Client: The target is an SH3b domain-containing protein from Actinomycetes: MNTKRTAVTTAAVLTLLGTLFASPAAAAPPQGDFTATGVKIRSSYHTDSSVRGHGNPGDGYTWMGGQSNAEAVHCPDGSVKDHWTYVHNNRTGVEGYVSDCFIREF

The starting nanobody, numbered sequentially along its chain, is: QLQLVESGGGLVQAGGSMRLSCAASGFTSILWMGWHRQAPGKQRELVAKILDGSTRFDDSVKGRFTISRDNTKNTVYLQMNSLKVEDTAVYYCAALDKVNGKPTDYWGQGTQVTVSS

Predicted complex (target, then binder):
Amino acid sequence: MNTKRTAVTTAAVLTLLGTLFASPAAAAPPQGDFTATGVKIRSSYHTDSSVRGHGNPGDGYTWMGGQSNAEAVHCPDGSVKDHWTYVHNNRTGVEGYVSDCFIREF
Amino acid sequence: QLQLVESGGGLVQAGGSMRLSCAASGFTSILWMGWHRQAPGKQRELVAKILDGSTRFDDSVKGRFTISRDNTKNTVYLQMNSLKVEDTAVYYCAALDKVNGKPTDYWGQGTQVTVSS
Repeated sequence: MNTKRTAVTTAAVLTLLGTLFASPAAAAPPQGDFTATGVKIRSSYHTDSSVRGHGNPGDGYTWMGGQSNAEAVHCPDGSVKDHWTYVHNNRTGVEGYVSDCFIREF
Repeated sequence: QLQLVESGGGLVQAGGSMRLSCAASGFTSILWMGWHRQAPGKQRELVAKILDGSTRFDDSVKGRFTISRDNTKNTVYLQMNSLKVEDTAVYYCAALDKVNGKPTDYWGQGTQVTVSS
């Protein structure tokens, strides 16, 4: 006749399962900028497409894809570029195509 | 809860290959996913990003790295070939979405890639 009830004090080890968190949500820094004033942000990758708005130096943009082998544009520096980038203007929220002649990716 | 989980990093000899993976969970939608890296004493820099069929690479990795995305798993892959010692860095998965119409980025914790000569 020996009833020993050992009270097991369960120390709750709070083991946080190793969840890797994404960084806290924050506005994305710009991924590039406009290189001239009044850069047209267009509905398509053609110079005759409608203008949705404009970009200016300091506005910054977010990259949203692009189109290769599009309408070629003669750049102010004498080069010719046939890639257009789909941008989100970080200041205004306007989205559309811009010739790569008029942006600089950071 | 939102998560980006990288895997596949480690040690590799120069000229070798390595594949990084990043699984996104808890997101309602994701616009683009990609990879950045940070070498000791340097700023974090873009490696590659993908949105649908559109991709962008840093010039230093063009022709050596490829990027792909499995939309059914919300997983992005970076295939790194012809690795150089200069590719040694912590590689961070990144995802971009819009929150209230504003571009918002999310980052993983990073995975070390070390290229030995």

Consultant: All structures and outcomes here are computed predictions, with nothing measured in a lab.

Client: What does Pro103→Phe/Thr104→Leu/Tyr106→Ala in the binder's CDR3 do?

Consultant: Predicted affinity rises, and this becomes the running best. Phe103 keeps proline's backbone hydrogen bond with target Ala28 and its contacts with Thr62 and His88. Leu104 reaches target Ala26 as well as Ala25, while Ala106 gives up tyrosine's contact with Ala25. Binder Trp32, Asp105 and Gln109 gain hydrogen bonds to target Gln31, Ala26 and Phe21, respectively. Larger nonpolar groups at 103 and 104 may suit this alanine-rich surface, but no single mutation can be credited.

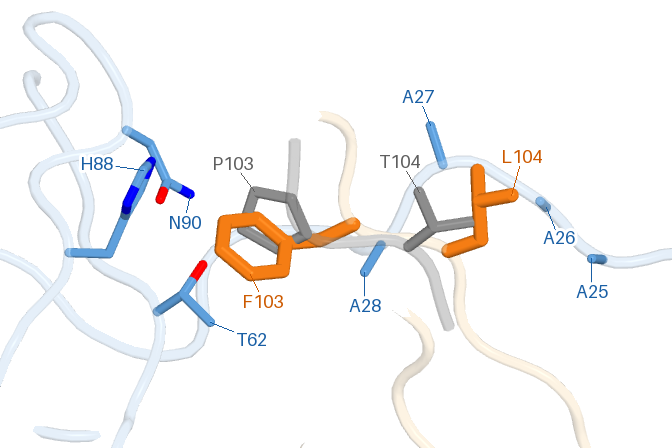
Pro103→Phe and Thr104→Leu near target Ala25 to Ala28, Thr62 and His88, with old side chains gray, new ones orange and target residues blue. The close-ups each come from a single predicted structure, whose polar contacts are dashed; a bond that most other predictions lack is treated as absent in the text.

Client: On that background, what about Lys49→Ala/Phe103→Glu/Asp105→Trp?

Consultant: It scores far below the running best, and the binder cannot be placed reliably. Alanine cannot supply Lys49's salt bridge to target Glu105, and glutamate puts a charge where Phe103 lay against target Thr62 and His88. Either could be costly, as could the bulky tryptophan.

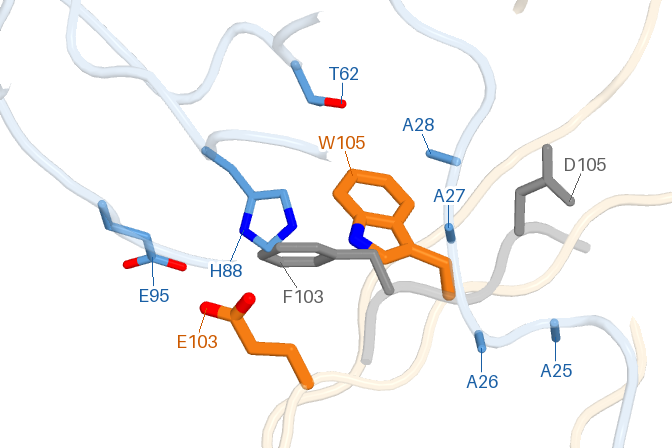
Asp105→Trp and Phe103→Glu beside target Ala26, Ala28, Thr62 and His88.

Client: And Leu96→His alone, in CDR3?

Consultant: It is predicted to be very damaging. Leucine only grazes target Ala28 and Thr62, whereas histidine sits against Thr62. The binder's N-terminus gains contacts, but Trp32 and Gln109 lose their hydrogen bonds to target Gln31 and Phe21. A polar ring here may disturb its neighbours.

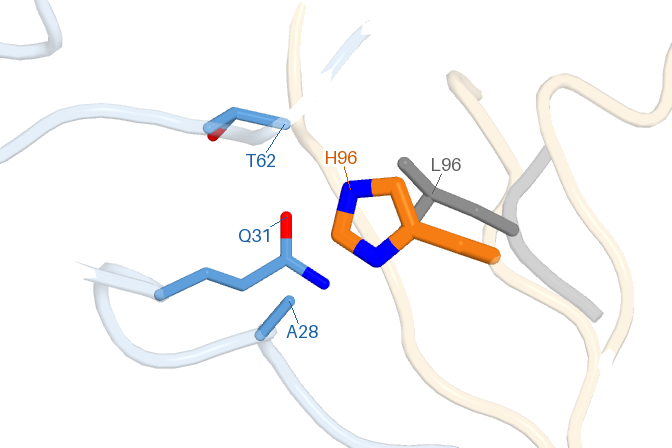
Leu96→His with target Ala28, Gln31 and Thr62.

Client: How does Ile50→Leu in CDR2 fare?

Consultant: Predicted affinity is lower. Both side chains merely brush target Trp63, so the local contacts don't explain it. Further away, binder Asp105 loses its backbone bond with target Ala26 and binder Gln109 leaves target Phe21, suggesting an indirect effect.

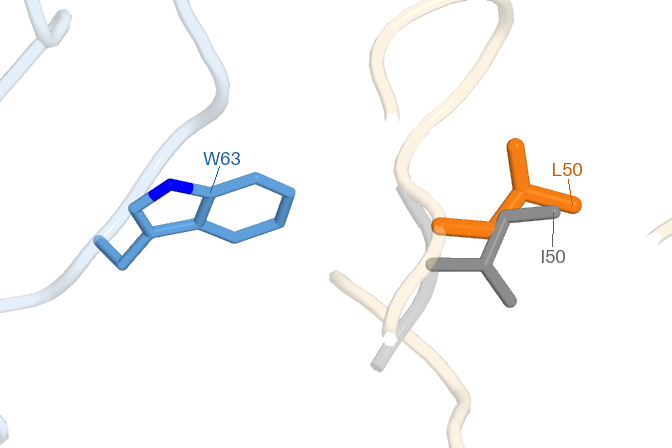
Ile50→Leu next to target Trp63.

Client: What happens with Leu31→Tyr/Phe103→Tyr/Asp105→Phe?

Consultant: This design is predicted to bind much more weakly, with no dependable arrangement of the complex. In the running best, binder Leu31 touches target Met64, and binder positions 103 and 105 both meet target Ala28. Three larger side chains may crowd these sites, though their effects cannot be separated.

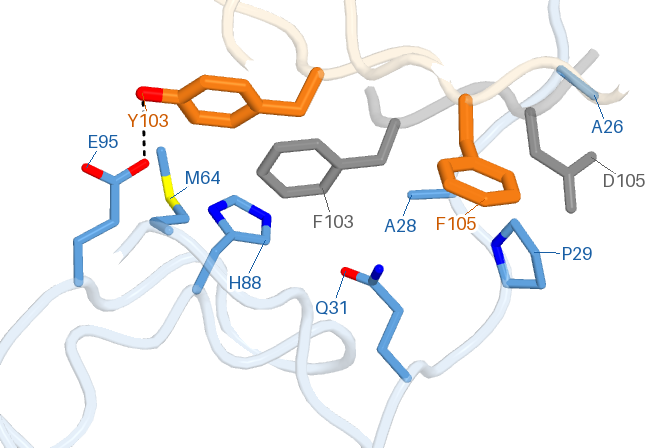
Phe103→Tyr and Asp105→Phe among target Ala26, Ala28, His88 and Glu95.

Client: And Phe103→Tyr by itself?

Consultant: Predicted affinity falls. Tyrosine keeps the links to target Ala28 and His88 and adds a hydrogen bond to Glu95, but loses Thr62. The binder shifts, giving up its bonds to target Ala26 and Phe21. The new hydrogen bond apparently does not repay the disrupted fit.

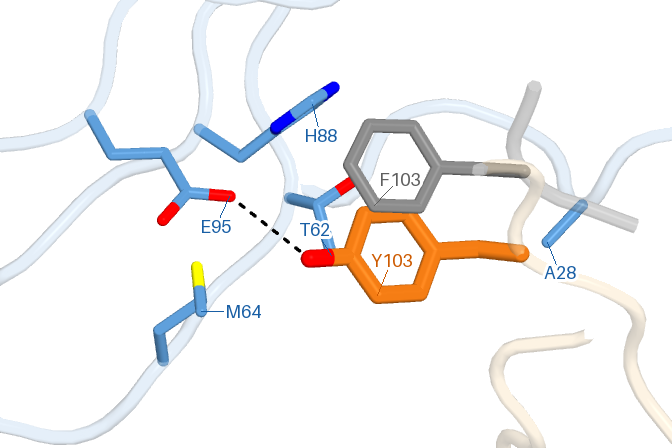
Phe103→Tyr with target Ala28, Thr62, His88 and Glu95.

Client: What about Leu31→His/Lys49→Arg/Leu104→Thr?

Consultant: It scores far below the running best and yields no trustworthy complex. Two leucines that touched target Met64, Ala25 and Ala26 become more polar, which may weaken nonpolar packing. Arginine keeps lysine's charge, but might fit differently beside target Trp63 and Glu105.

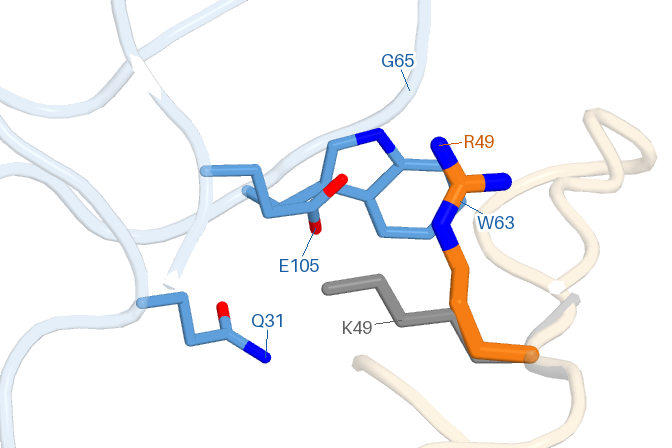
Lys49→Arg laid onto the earlier design's pose, near target Trp63 and Glu105.

Client: How does Gly53→Asp/Asp97→Glu/Asp105→Tyr compare?

Consultant: It is predicted to be advantageous, and all three mutations join the running best. Binder positions 53 and 97 have no stable target contact before or after. Tyr105 keeps the backbone bond with target Ala26 and the contact with Ala28, where an uncharged side chain may be more suitable. Binder Gln109 leaves target Phe21, but the binder's N-terminus engages: Gln1 meets target Ala22, while Leu2 and Leu4 hydrogen-bond to target Ser23. Which mutation drives this is unresolved.

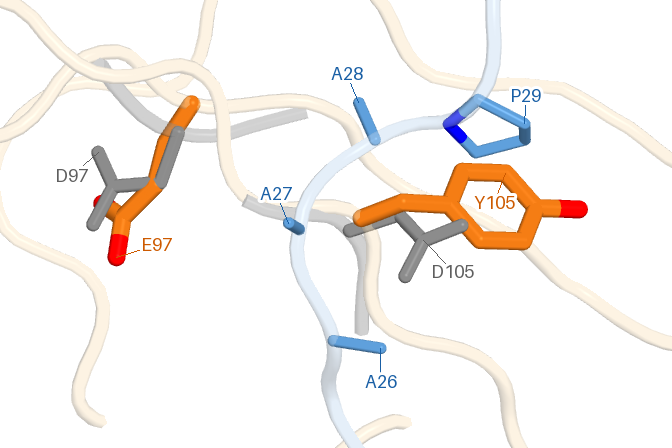
Asp105→Tyr and Asp97→Glu with target Ala26 to Pro29.

Client: From there, what does Lys49→His/Leu104→Ile/Ala106→Val do?

Consultant: Predicted affinity falls sharply, and the binder's placement becomes uncertain. Histidine, shorter and mostly neutral, probably cannot replace lysine's salt bridge to target Glu105. Isoleucine and valine branch close to the backbone and might also fit poorly by target Ala26 and Ala25.

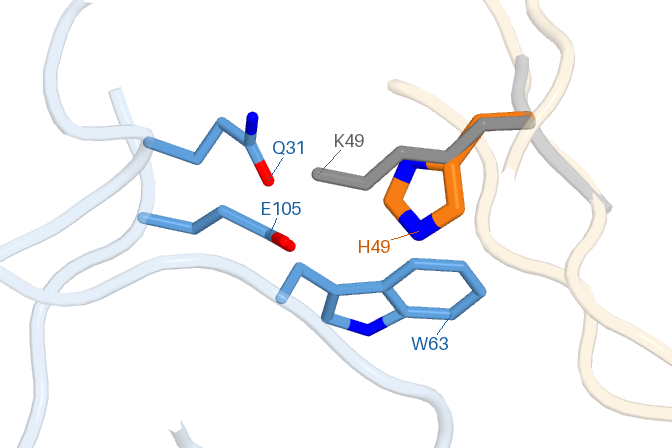
Lys49→His laid onto the earlier design's pose, with target Gln31, Trp63 and Glu105.

Client: And Trp32→Met/Ile50→Leu/Arg56→Lys?

Consultant: The combination is predicted to be strongly damaging. Met32 still touches target Trp63, but lacks tryptophan's hydrogen bonds to target Gln31 and the Trp63 backbone. Lys56 keeps the salt bridge to target Glu105 and loses arginine's bridge to target Asp100. Both losses plausibly matter, and Ile50→Leu is already unfavorable alone on an earlier background.

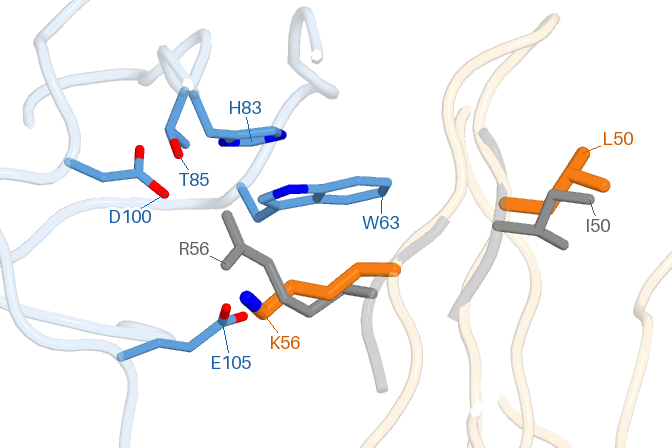
Arg56→Lys and Ile50→Leu near target Trp63, Asp100 and Glu105.

Client: What comes of Phe103→Pro/Leu104→Gly/Tyr105→Val?

Consultant: Predicted affinity is much lower. Pro103 retains target His88 but loses Thr62, Gly104 lets go of target Ala26, and Val105 still touches target Ala28. The backbone bonds to target Ala26 and Ala28 vanish, along with the binder's N-terminal bonds to target Ser23. Proline has no backbone NH and glycine is very flexible, so together they may unsettle this pairing, although the starting design bonds to Ala28 with proline.

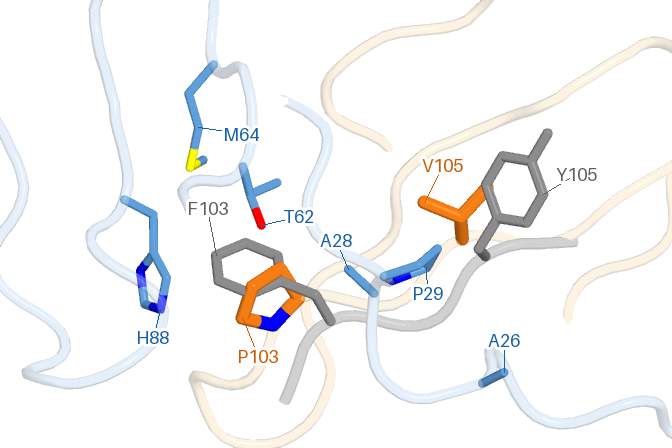
Phe103→Pro and Tyr105→Val beside target Ala26, Ala28, Thr62 and His88.

Client: What about Ser54→Phe in CDR2?

Consultant: It is predicted to bind more weakly. Both residues lie against target Trp63 and Gly65, but phenylalanine replaces serine's hydrogen bond to the target Gly66 backbone with simple contact. That exposed backbone seems to prefer a small polar partner.

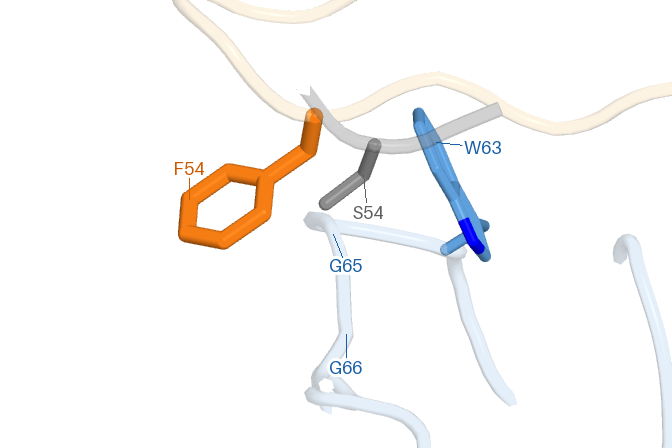
Ser54→Phe with target Trp63, Gly65 and Gly66.

Client: How does Leu31→Val/Lys49→Leu/Phe103→Glu do?

Consultant: It scores far below the running best, with no reliable binding geometry. Binder Leu31 only skims target Met64 beforehand, so the likelier causes are removing the charge that pairs with target Glu105 and replacing the ring against target Thr62 and His88 with an acid.

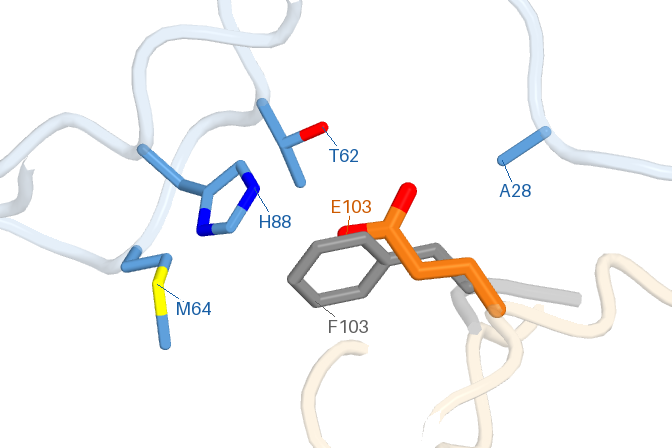
Phe103→Glu laid onto the earlier design's pose, near target Ala28, Thr62 and His88.

Client: And Tyr105→Leu alone?

Consultant: This design is predicted to bind more tightly and becomes the running best. Leucine preserves the backbone bond with target Ala26 and the contact with Ala28, so a ring is unnecessary here. Binder Trp107 trades its packing against target Pro24, Ala25 and Ala26 for a backbone hydrogen bond to Ser23. The smaller side chain may let the two chains align better.

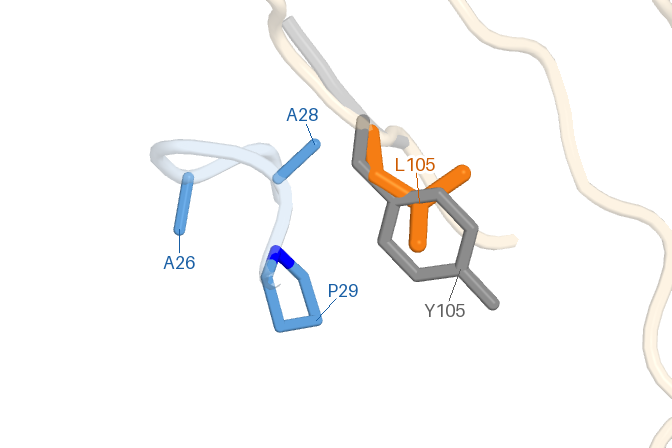
Tyr105→Leu beside target Ala26, Ala28 and Pro29.

Client: What does Leu51→Trp/Phe103→Tyr/Leu104→Ile do to that design?

Consultant: Predicted affinity falls steeply, leaving no credible complex to inspect. Binder Leu51 rests against target Trp63 and Met64, where tryptophan may be too large. Tyr103 is already unfavorable alone, and the share of Ile104 is unknown.

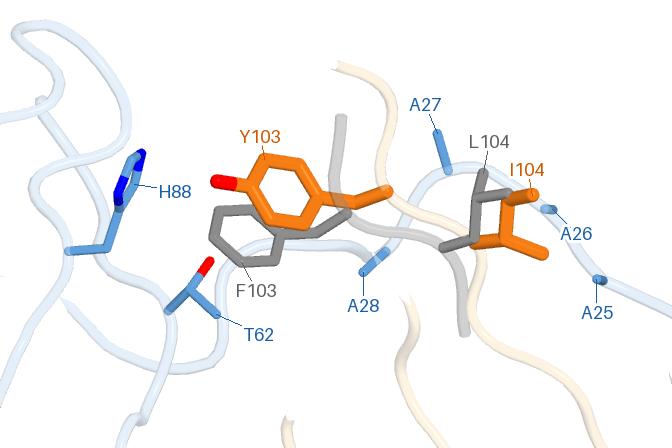
Phe103→Tyr and Leu104→Ile laid onto the earlier design's pose, with target Ala25 to Ala28, Thr62 and His88.

Client: How about Leu104→Gly/Leu105→Val/Ala106→Tyr?

Consultant: It is predicted to be very damaging. Tyr106 adds target Ala22 and Pro24 to the Ala25 contact, but the binder shifts. Val105 loses the backbone bond with target Ala26, and the binder's N-terminus loses its bonds to target Phe21 and Ser23. Position 104 has little contact either way, so glycine may act through flexibility. Added side-chain contact seems a poor exchange for backbone pairing.

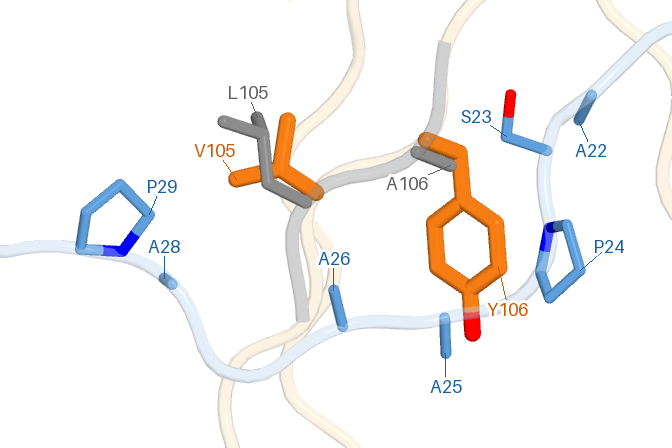
Leu105→Val and Ala106→Tyr along target Ala22 to Ala26 and Ala28.

Client: And Lys98→Leu/Leu104→Asn/Ala106→Tyr?

Consultant: It scores below the running best. Leu98 forfeits the salt bridge to target Glu95, while Asn104, like leucine, makes only glancing contact. Tyr106 gains target Ala22, and binder Trp107 pairs with the backbone of target Ser23, yet the binder's N-terminal hydrogen bonds disappear again. Tyrosine may compete with that segment for room, and the lost charge may contribute.

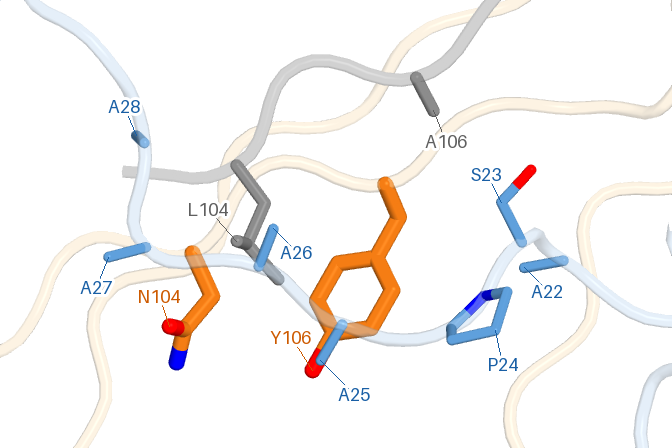
Ala106→Tyr and Leu104→Asn along target Ala22 to Ala28.

Client: Which design is best overall?

Consultant: The one carrying Gly53→Asp/Asp97→Glu/Pro103→Phe/Thr104→Leu/Asp105→Leu/Tyr106→Ala. It scores far above the start, and its interface is predicted with confidence: QLQLVESGGGLVQAGGSMRLSCAASGFTSILWMGWHRQAPGKQRELVAKILDDSTRFDDSVKGRFTISRDNTKNTVYLQMNSLKVEDTAVYYCAALEKVNGKFLLAWGQGTQVTVSS

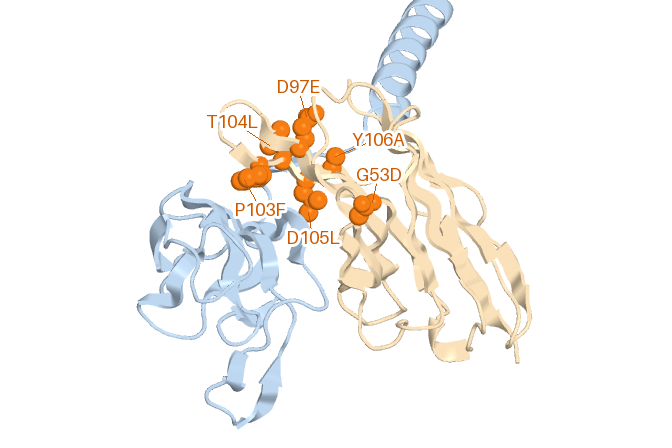
The whole final complex, with the target pale blue, the binder pale orange and side chains that differ from the start as orange spheres.

Client: What does this target want from a binder?

Consultant: The predictions favor backbone hydrogen bonds along target Phe21 to Ala28, supplied by the binder's N-terminus and positions 103, 105 and 107. They prefer phenylalanine over tyrosine at 103, against target Thr62 and His88, and leucine over tyrosine at 105, against target Ala28. Binder Leu104 and a small Ala106 accompany that fit, though neither is tested alone.

Around target Trp63, they favor keeping binder Trp32 for packing and hydrogen bonds, Leu51 for nonpolar contact and a small polar Ser54. Positive side chains at binder 49 and 56 meet target Glu105, and another at 98 meets target Glu95. Apart from Ser54, the support for these comes from contacts and combined mutations.

In the binder, the predictions argue against His96, Leu50, Phe54 and Tyr103 individually. Less directly, they disfavor replacing Lys49, putting an acid at 103, or combining Gly104 with Val105, and they give little reward for new side-chain contacts that come at the expense of backbone pairing.